The surface this binder covers is a stretch of helices and neighboring loop, rich in acidic side chains, with a lysine and a tyrosine toward one edge. It belongs to a RidA family protein from Halobacteria. The binder is a 66-residue minibinder that meets it mainly with a three-stranded sheet. Nothing here has been measured: every structure and every effect is a prediction.

Target sequence: MRQIETSEVAPSSAPLSQAIVEGDLVFASGQIPREPDGTIITGDIKEQTAQVMENLSSILEESGSSLDNVIKSTVFLTDTEHFDGFNDMYAKYMNEPYPARSAFIVASLARTEIDVEVEVIAKIDE

Starting binder: MSLREKVVELAKEAALEKAKEKGLPTYASAPVELSSEEENERYLAFAELRFVNGKPVYVIKVRKLK

Backbone model:
């Protein structure tokens, strides 16, 4: 089990790792639309999603993986109105075949100004 | 200037505008998408503006969209 950490993603004071590598799998913590300096992106859902996907990309690259190697995504949104904008931006970061995915509407995320969080499981290719 | 070069410059400008709103010097980032029907090309650029030793530094990632 190997802990992953990159300065390209803001550090958290919570008891979590940015990702854990076990064998050829990467388990990335859910990413929120937070810039590396800790600033929260409060723009529209497409801007928030772009930051989330960039955070995931940075974590996965540090792990020896990439967004192309994601096998499962779990998506948390705060309102059904965000699905279309989220899917539009998310698709720009992903390639076919798309990962398996669950998506949920939640009452709130860790910050009230956040509308999206995404966690992923990815594979490391040899 | 190619479409790829244009989208990079637009993303840098967008990140700078966000940084100005936050109060320079500060970190900011922005996504910008640009497409050309004539060339059948689409790009997404994500620009980050950082300040290293008081100097602005841009880091840009560009994705060609299908």
């Amino acid at each position: 089990m190997r802990q992953i950490e990159t300065s390209e993603v803001a550090p958290s004071s919570a008891p979590l790792s940015q990702a854990i590598v076990e064998g050829d799998l990467v388990f990335a913590s859910g990413q929120i639309p937070r810039e590396p300096d800790g600033t929260i992106i409060t723009g529209d859902i497409k801007e928030q999603t772009a930051q989330v996907m960039e955070n995931l990309s940075s974590i996965l690259e540090e792990s020896g993986s990439s967004l192309d190697n994601v096998i499962k995504s779990t998506v948390f949104l705060t309102d059904t109105e965000h699905f279309d904008g989220f899917n539009d931006m998310y698709a720009k970061y992903m390639n076919e075949p798309y990962p398996a995915r669950s998506a949920f509407i939640v009452a709130s995320l860790a910050r009230t100004e956040i509308d999206v969080e995404v966690e992923v499981i990815a594979k490391i290719d040899e | 200037m190619s479409l790829r070069e244009k989208v990079v410059e637009l993303a840098k400008e967008a990140a700078l505008e966000k940084a100005k709103e936050k109060g320079l010097p500060t970190y900011a980032s922005a996504p910008v998408e640009l497409s050309s029907e004539e060339e059948n090309e689409r790009y997404l650029a994500f620009a980050e503006l950082r300040f290293v030793n008081g100097k602005p530094v841009y880091v840009i990632k560009v994705r060609k969209l299908k």

Each design makes substitutions in the binder and is compared with the reference, meaning the best design so far. At first, that is the starting binder.

For p.Glu33Arg with p.Phe46Tyr, the predicted effect on binding is unfavorable. In the reference, Glu33 on the first strand forms a salt bridge with the target's Lys92, while Phe46 on the second rests against target residues Ala50, Gln51 and Glu54. Arginine would face a like charge, and tyrosine adds a hydroxyl to accommodate. Either could hurt, but the model cannot place this variant reliably, so its contacts are unknown.

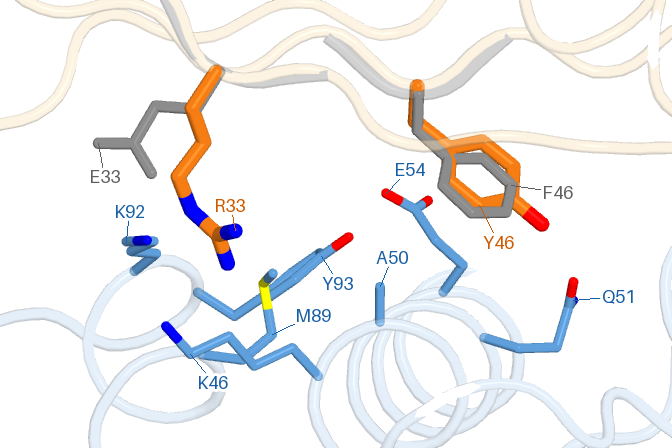
p.Phe46Tyr and p.Glu33Arg on the reference pose near target Ala50, Gln51, Glu54 and Lys92, with old side chains gray, new ones orange and target residues blue. Throughout, dashed lines are the polar contacts of just the one model drawn; the description keeps to bonds found in a majority of the models.

Introducing p.Ala28Arg and p.Arg63Met lowers the binder's predicted affinity. Ala28 only grazes the target's Glu35, but Arg63, on the third strand, pairs with the target's Glu54 and lies against its Tyr93. Methionine might keep the packing but cannot supply the charge, a plausible cost, though no dependable pose emerges to confirm it.

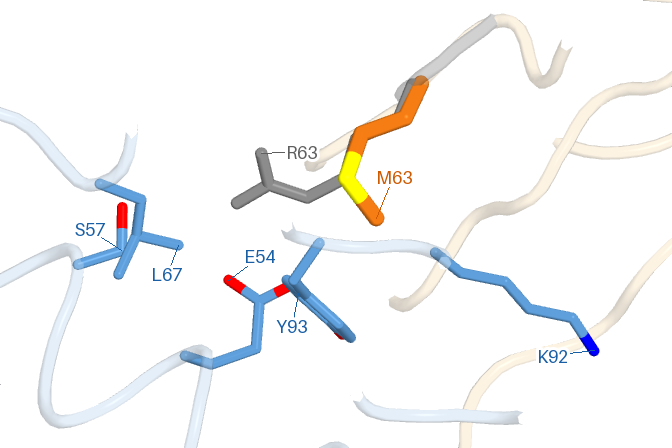
p.Arg63Met on the reference pose, near target Glu54, Ser57 and Tyr93.

According to the structural model, p.Tyr27Met with p.Leu65Tyr decreases binding. Both sit in binder loops, Tyr27 against target Glu35, Pro36 and Asp37, and Leu65 against target Lys92. One contact trades a ring for a flexible chain and the other gains bulk. With the variant's position uncertain, neither can be singled out.

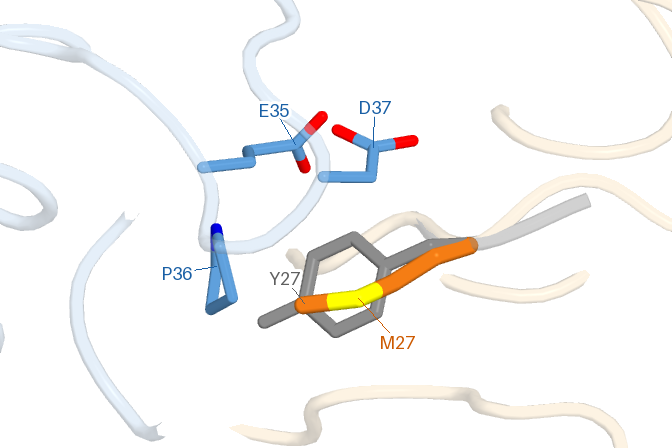
p.Tyr27Met on the reference pose, beside target Glu35, Pro36 and Asp37.

With the reference as the baseline, p.Arg50Tyr plus p.Lys61Asn lowers computed affinity. Arg50, on the second strand, has a salt bridge to target Glu8. Lys61, on the third, has one to target Glu54 and hydrogen bonds to target Ser58. The variant does not dock convincingly, perhaps because it gives up positive charge facing an acidic surface.

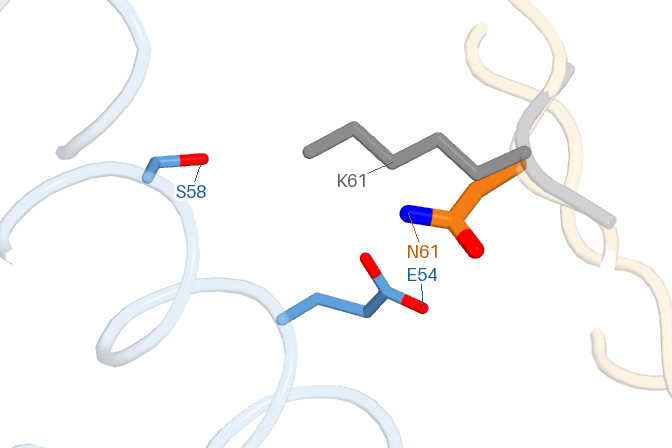
p.Lys61Asn on the reference pose, near target Glu54 and Ser58.

The variant carrying p.Ser29Arg and p.Phe46Leu is expected to engage the target less strongly than the reference does. Ser29, on the first strand, hydrogen bonds to the target's Glu35 and Gln51, and its backbone also bonds to Glu35. Arginine may be too large for such close quarters, while leucine changes the shape of the packing at binder position 46. There is no trustworthy pose to separate these effects.

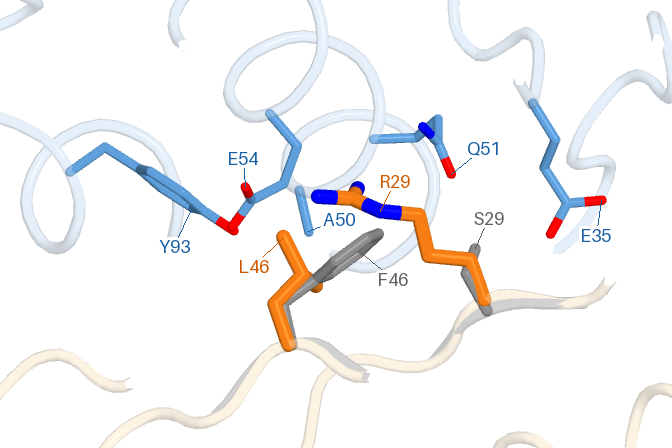
p.Ser29Arg and p.Phe46Leu on the reference pose, near target Glu35, Ala50, Gln51 and Glu54.

For p.Lys12Leu with p.Glu39Asp, the computed effect on binding is unfavorable. Neither the binder's helical Lys12 nor its loop residue Glu39 touches the target consistently, and the variant's placement is unresolved. The contacts do not explain this result.

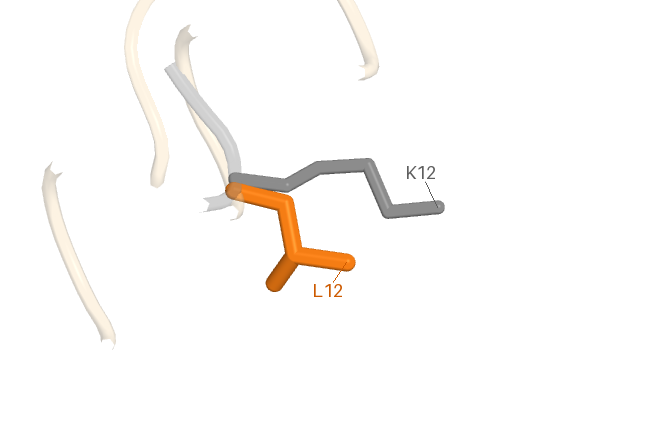
p.Lys12Leu, with no target residue close enough to draw.

Introducing p.Lys22Asp and p.Leu65His lowers predicted affinity. From the binder's helix, Lys22 forms salt bridges with target Glu35 and Asp37 and hydrogen bonds to target Thr39. Aspartate would probably be repelled there, and histidine makes a more polar partner than leucine for the stem of target Lys92. The model settles on no clear arrangement.

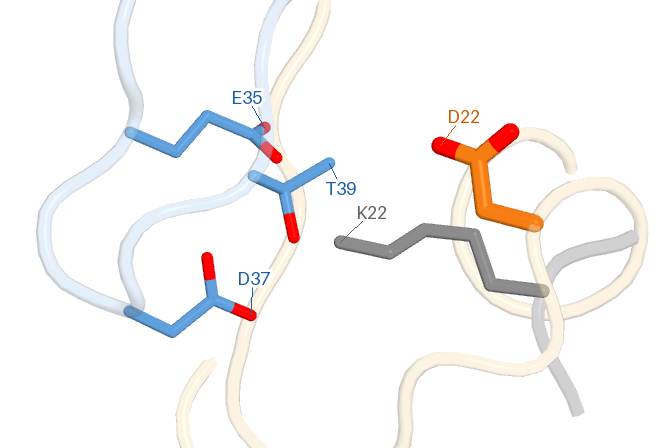
p.Lys22Asp on the reference pose, facing target Glu35, Asp37 and Thr39.

In the model, p.Lys61Gln with p.Leu65Ala decreases binding. Glutamine can hydrogen bond but cannot keep the salt bridge from Lys61 to target Glu54, and alanine offers target Lys92 less surface than leucine does. Both are plausible costs, though the variant's own contacts remain undetermined.

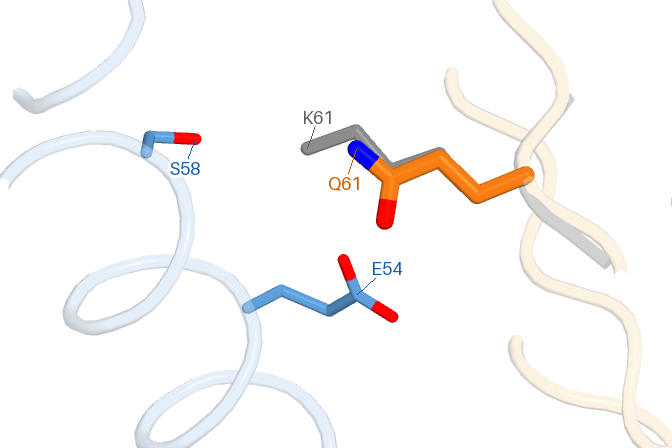
p.Lys61Gln on the reference pose, near target Glu54 and Ser58.

Against the reference, p.Ser29His plus p.Arg42Gln lowers expected affinity. The binder's Arg42, on the second strand, lies near the like charge of target Lys92, so neutralizing it looks helpful on paper. Histidine, however, puts a ring where a small serine bonds to target Glu35 and Gln51. Crowding may outweigh any relief, but the pose is too uncertain to say.

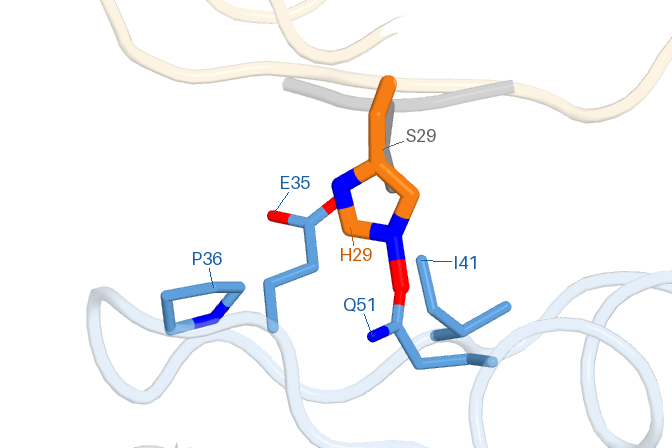
p.Ser29His among target Glu35, Pro36, Ile41 and Gln51.

The variant with p.Pro31Val and p.Val59Arg is predicted to engage the target more strongly than the reference does. Pro31, on the first strand, touches target Glu47 and Ala50, and valine keeps only the Ala50 contact. On the third strand, Val59 has no steady partner, whereas arginine reaches target Glu8 in a salt bridge. Elsewhere, the binder's Leu44 gains packing against target Lys92, and its Phe46 loses touch with target Ala50 and Gln51. The new charge pair may help, as may valine's preference for strands, but the two are not tested apart. Both carry forward into the new reference.

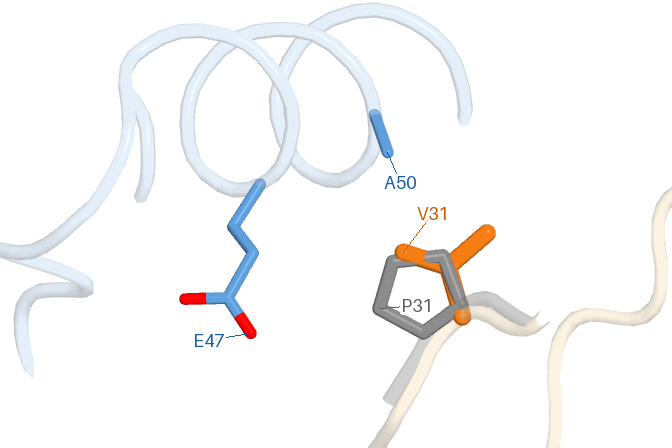
p.Pro31Val beside target Glu47 and Ala50.

For p.Ala28Lys with p.Leu65Phe, the predicted effect on binding is strongly unfavorable. Lysine replaces a small strand residue that skims target Glu35, and a rigid ring replaces the leucine against target Lys92. Added bulk could be the trouble at either site, although no credible pose is available to show it.

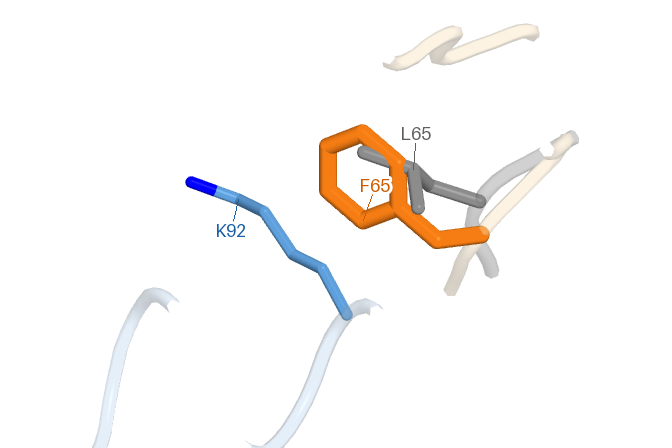
p.Leu65Phe next to target Lys92.

Introducing p.Tyr27Pro and p.Glu48Asn raises predicted affinity, and the binder shifts on the target. Proline gives up the tyrosine's packing on target Glu35, Pro36 and Asp37. On the second strand, Glu48 sits near the like charge of target Glu8, whereas asparagine hydrogen bonds to target Glu35 and Gln51. Swapping a repelled acid for a neutral amide makes chemical sense, though the gain belongs to the pair.

The shift reaches well beyond these sites. The binder's Ser29 and Phe46 now lie against target Glu47, and its Val31 meets target Met89, while its Lys22 loses its polar contacts with target Glu35, Asp37 and Thr39. This design becomes the reference, so earlier contacts need rechecking.

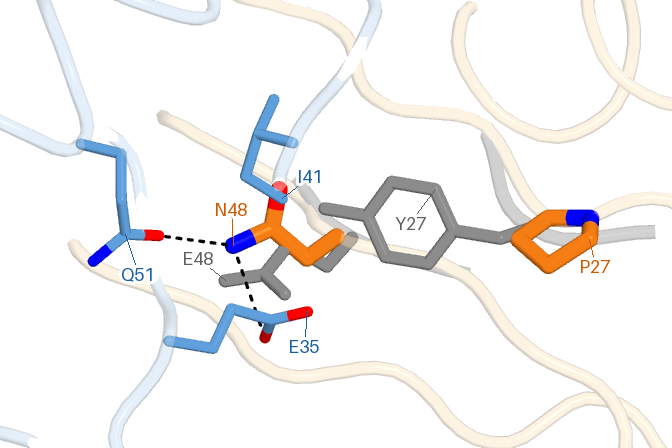
p.Glu48Asn and p.Tyr27Pro near target Glu35, Ile41 and Gln51, with the old binder laid onto the new pose.

According to the model, p.Lys61Arg with p.Lys66Tyr sharply decreases binding. Lys61 now pairs with target Glu8 and leans on target Glu54. Arginine keeps that packing but moves the salt bridge to Glu54. At the binder's tip, tyrosine loses the contact Lys66 makes with target Asn95, and binder Ser29 also comes away from target Glu47. These losses may contribute, though they seem modest for so large a drop.

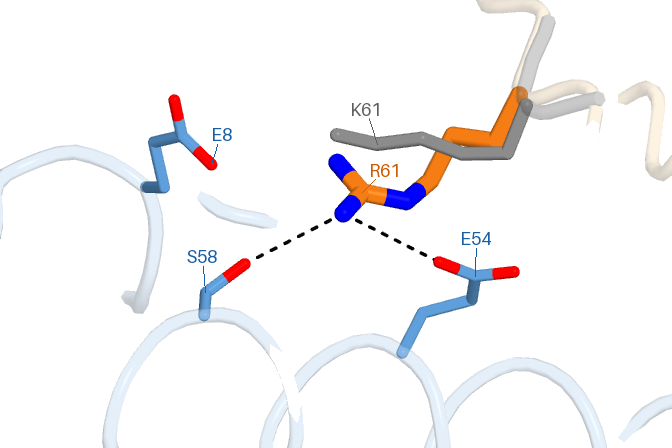
p.Lys61Arg among target Glu8, Glu54 and Ser58.

With the reference as the baseline, p.Arg59Asn plus p.Arg63Tyr greatly lowers computed affinity. In the shifted pose, Arg59 forms salt bridges with target Glu35 and Asp37 and touches target Pro36. Arg63 pairs with target Glu54, hydrogen bonds to target Ser57 and rests on target Tyr93. Neutral replacements cannot keep those salt bridges, which probably explains why no reliable complex appears.

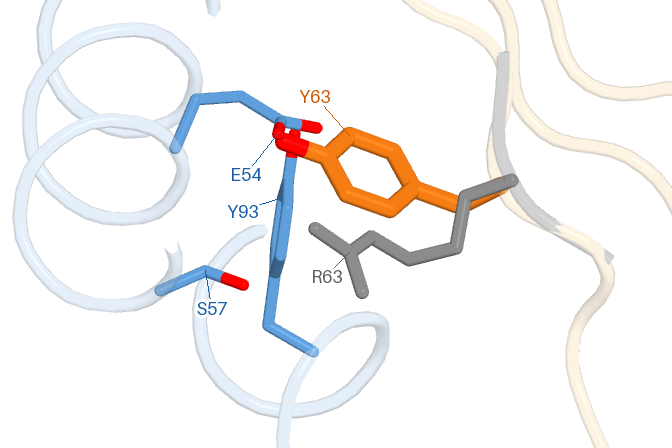
p.Arg63Tyr on the reference pose, near target Glu54, Ser57 and Tyr93.

The p.Phe46Lys variant is expected to engage the target far less strongly than the reference does. Here a single substitution is responsible. The binder's Phe46 packs against target Glu47, Ala50 and Gln51, and with lysine the model finds no secure placement. Despite the acid nearby, this spot seems to call for nonpolar surface, and burying a charge in it is probably costly.

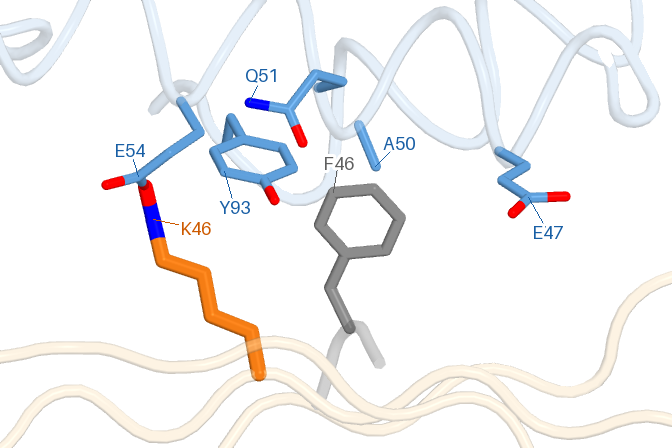
p.Phe46Lys near target Glu47, Ala50, Gln51 and Glu54.

For p.Lys55Glu with p.Lys61Tyr, the predicted effect on binding is favorable. Binder position 55, on the third strand, makes no lasting target contact with either side chain. Tyr61 gives up the lysine's salt bridge to target Glu8 and keeps its packing on target Glu54, while both touching and hydrogen bonding to target Gln51. The binder's Phe46 also reaches target Ile41. A ring with a polar tip appears to suit this part of the helix, though Glu55 could contribute indirectly. Both substitutions join the reference.

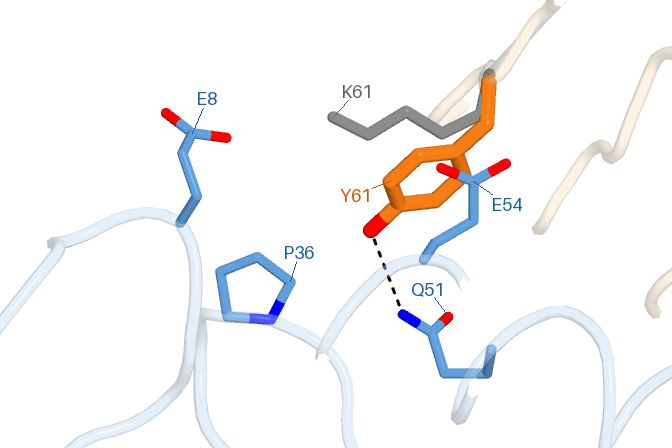
p.Lys61Tyr among target Glu8, Pro36, Gln51 and Glu54.

Introducing p.Val31Thr and p.Tyr61Lys lowers predicted affinity by a wide margin. Threonine keeps the valine's packing on target Glu47 and Met89 and adds hydrogen bonding to Glu47, including through the backbone. Lysine regains target Glu8 but loses the tyrosine's hold on target Gln51. The result fits a preference for Tyr61, although a hydroxyl beside the target's methionine may carry its own cost. Extra polar contacts do not guarantee a better prediction.

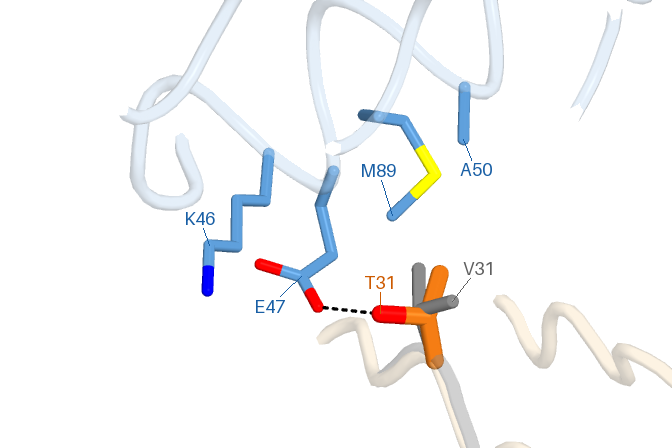
p.Val31Thr near target Lys46, Glu47, Ala50 and Met89.

According to the structural model, p.Phe46Leu increases binding. Leucine keeps the phenylalanine's contacts with target Glu47, Ala50 and Gln51 but no longer reaches target Ile41. Around it, the backbone of binder Val31 bonds to target Glu47, binder Leu44 meets target Met89, and binder Arg59 packs against target Glu35. The hydrogen bond from binder Asn48 to target Glu35 goes, as does the contact of binder Lys66 with target Asn95.

A smaller nonpolar side chain may let the sheet settle more snugly, and it is kept. The same substitution fares worse in the earlier design with p.Ser29Arg, so either that partner or the earlier pose may account for the difference.

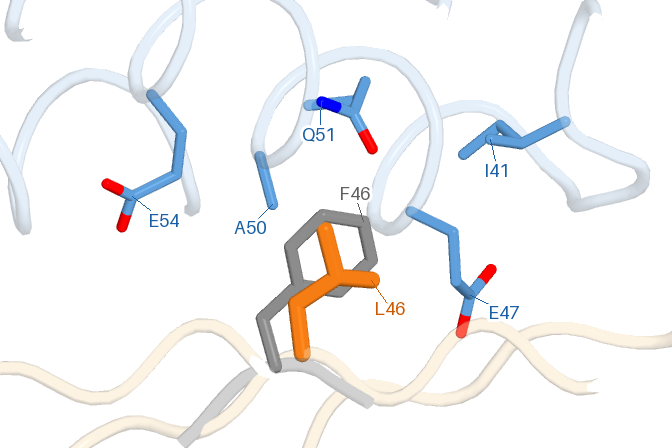
p.Phe46Leu among target Ile41, Glu47, Ala50, Gln51 and Glu54.

That design is the best overall, with a confidently modelled interface and predicted binding far better than the start. It carries p.Tyr27Pro, p.Pro31Val, p.Phe46Leu, p.Glu48Asn, p.Lys55Glu, p.Val59Arg and p.Lys61Tyr.

Final binder: MSLREKVVELAKEAALEKAKEKGLPTPASAVVELSSEEENERYLALANLRFVNGEPVYRIYVRKLK

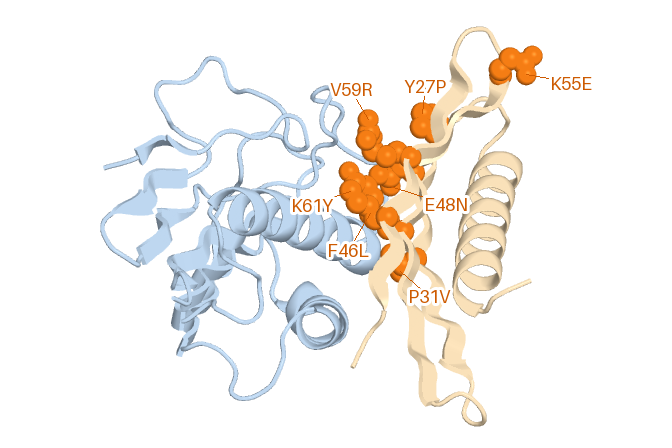
The final complex, with the target pale blue, the binder pale orange and side chains that differ from the start as orange spheres.

The predictions favor a sheet with a compact, nonpolar center. Binder Leu46 covers target Glu47, Ala50 and Gln51, and its advantage over phenylalanine and lysine is the only preference isolated by single substitutions. Beside it, binder Val31 and Leu44 lie against target Met89, with Leu44 also reaching target Lys92 and Tyr93. For the target's Gln51, the favored partners are neutral hydrogen bonders, the binder's Asn48 and Tyr61.

Around that center, the model favors matched charges. Binder Arg50 and Arg59 serve the target's acidic loop at Glu35 and Asp37, Arg63 pairs with target Glu54, Lys18 with target Glu47, and Glu33 with target Lys92. At the edges, the backbone of binder Pro27 bonds to target Thr42, and binder Leu65 rests on target Lys92.

The predictions argue against a charge at binder position 46. More tentatively, since these changes all come in pairs, they also discourage an acid at 48, bulky side chains at 28 or 29, and replacing Arg63 or Leu65. Acidic as this target is, the model favors positive charge at particular sites, with close, uncharged packing between them.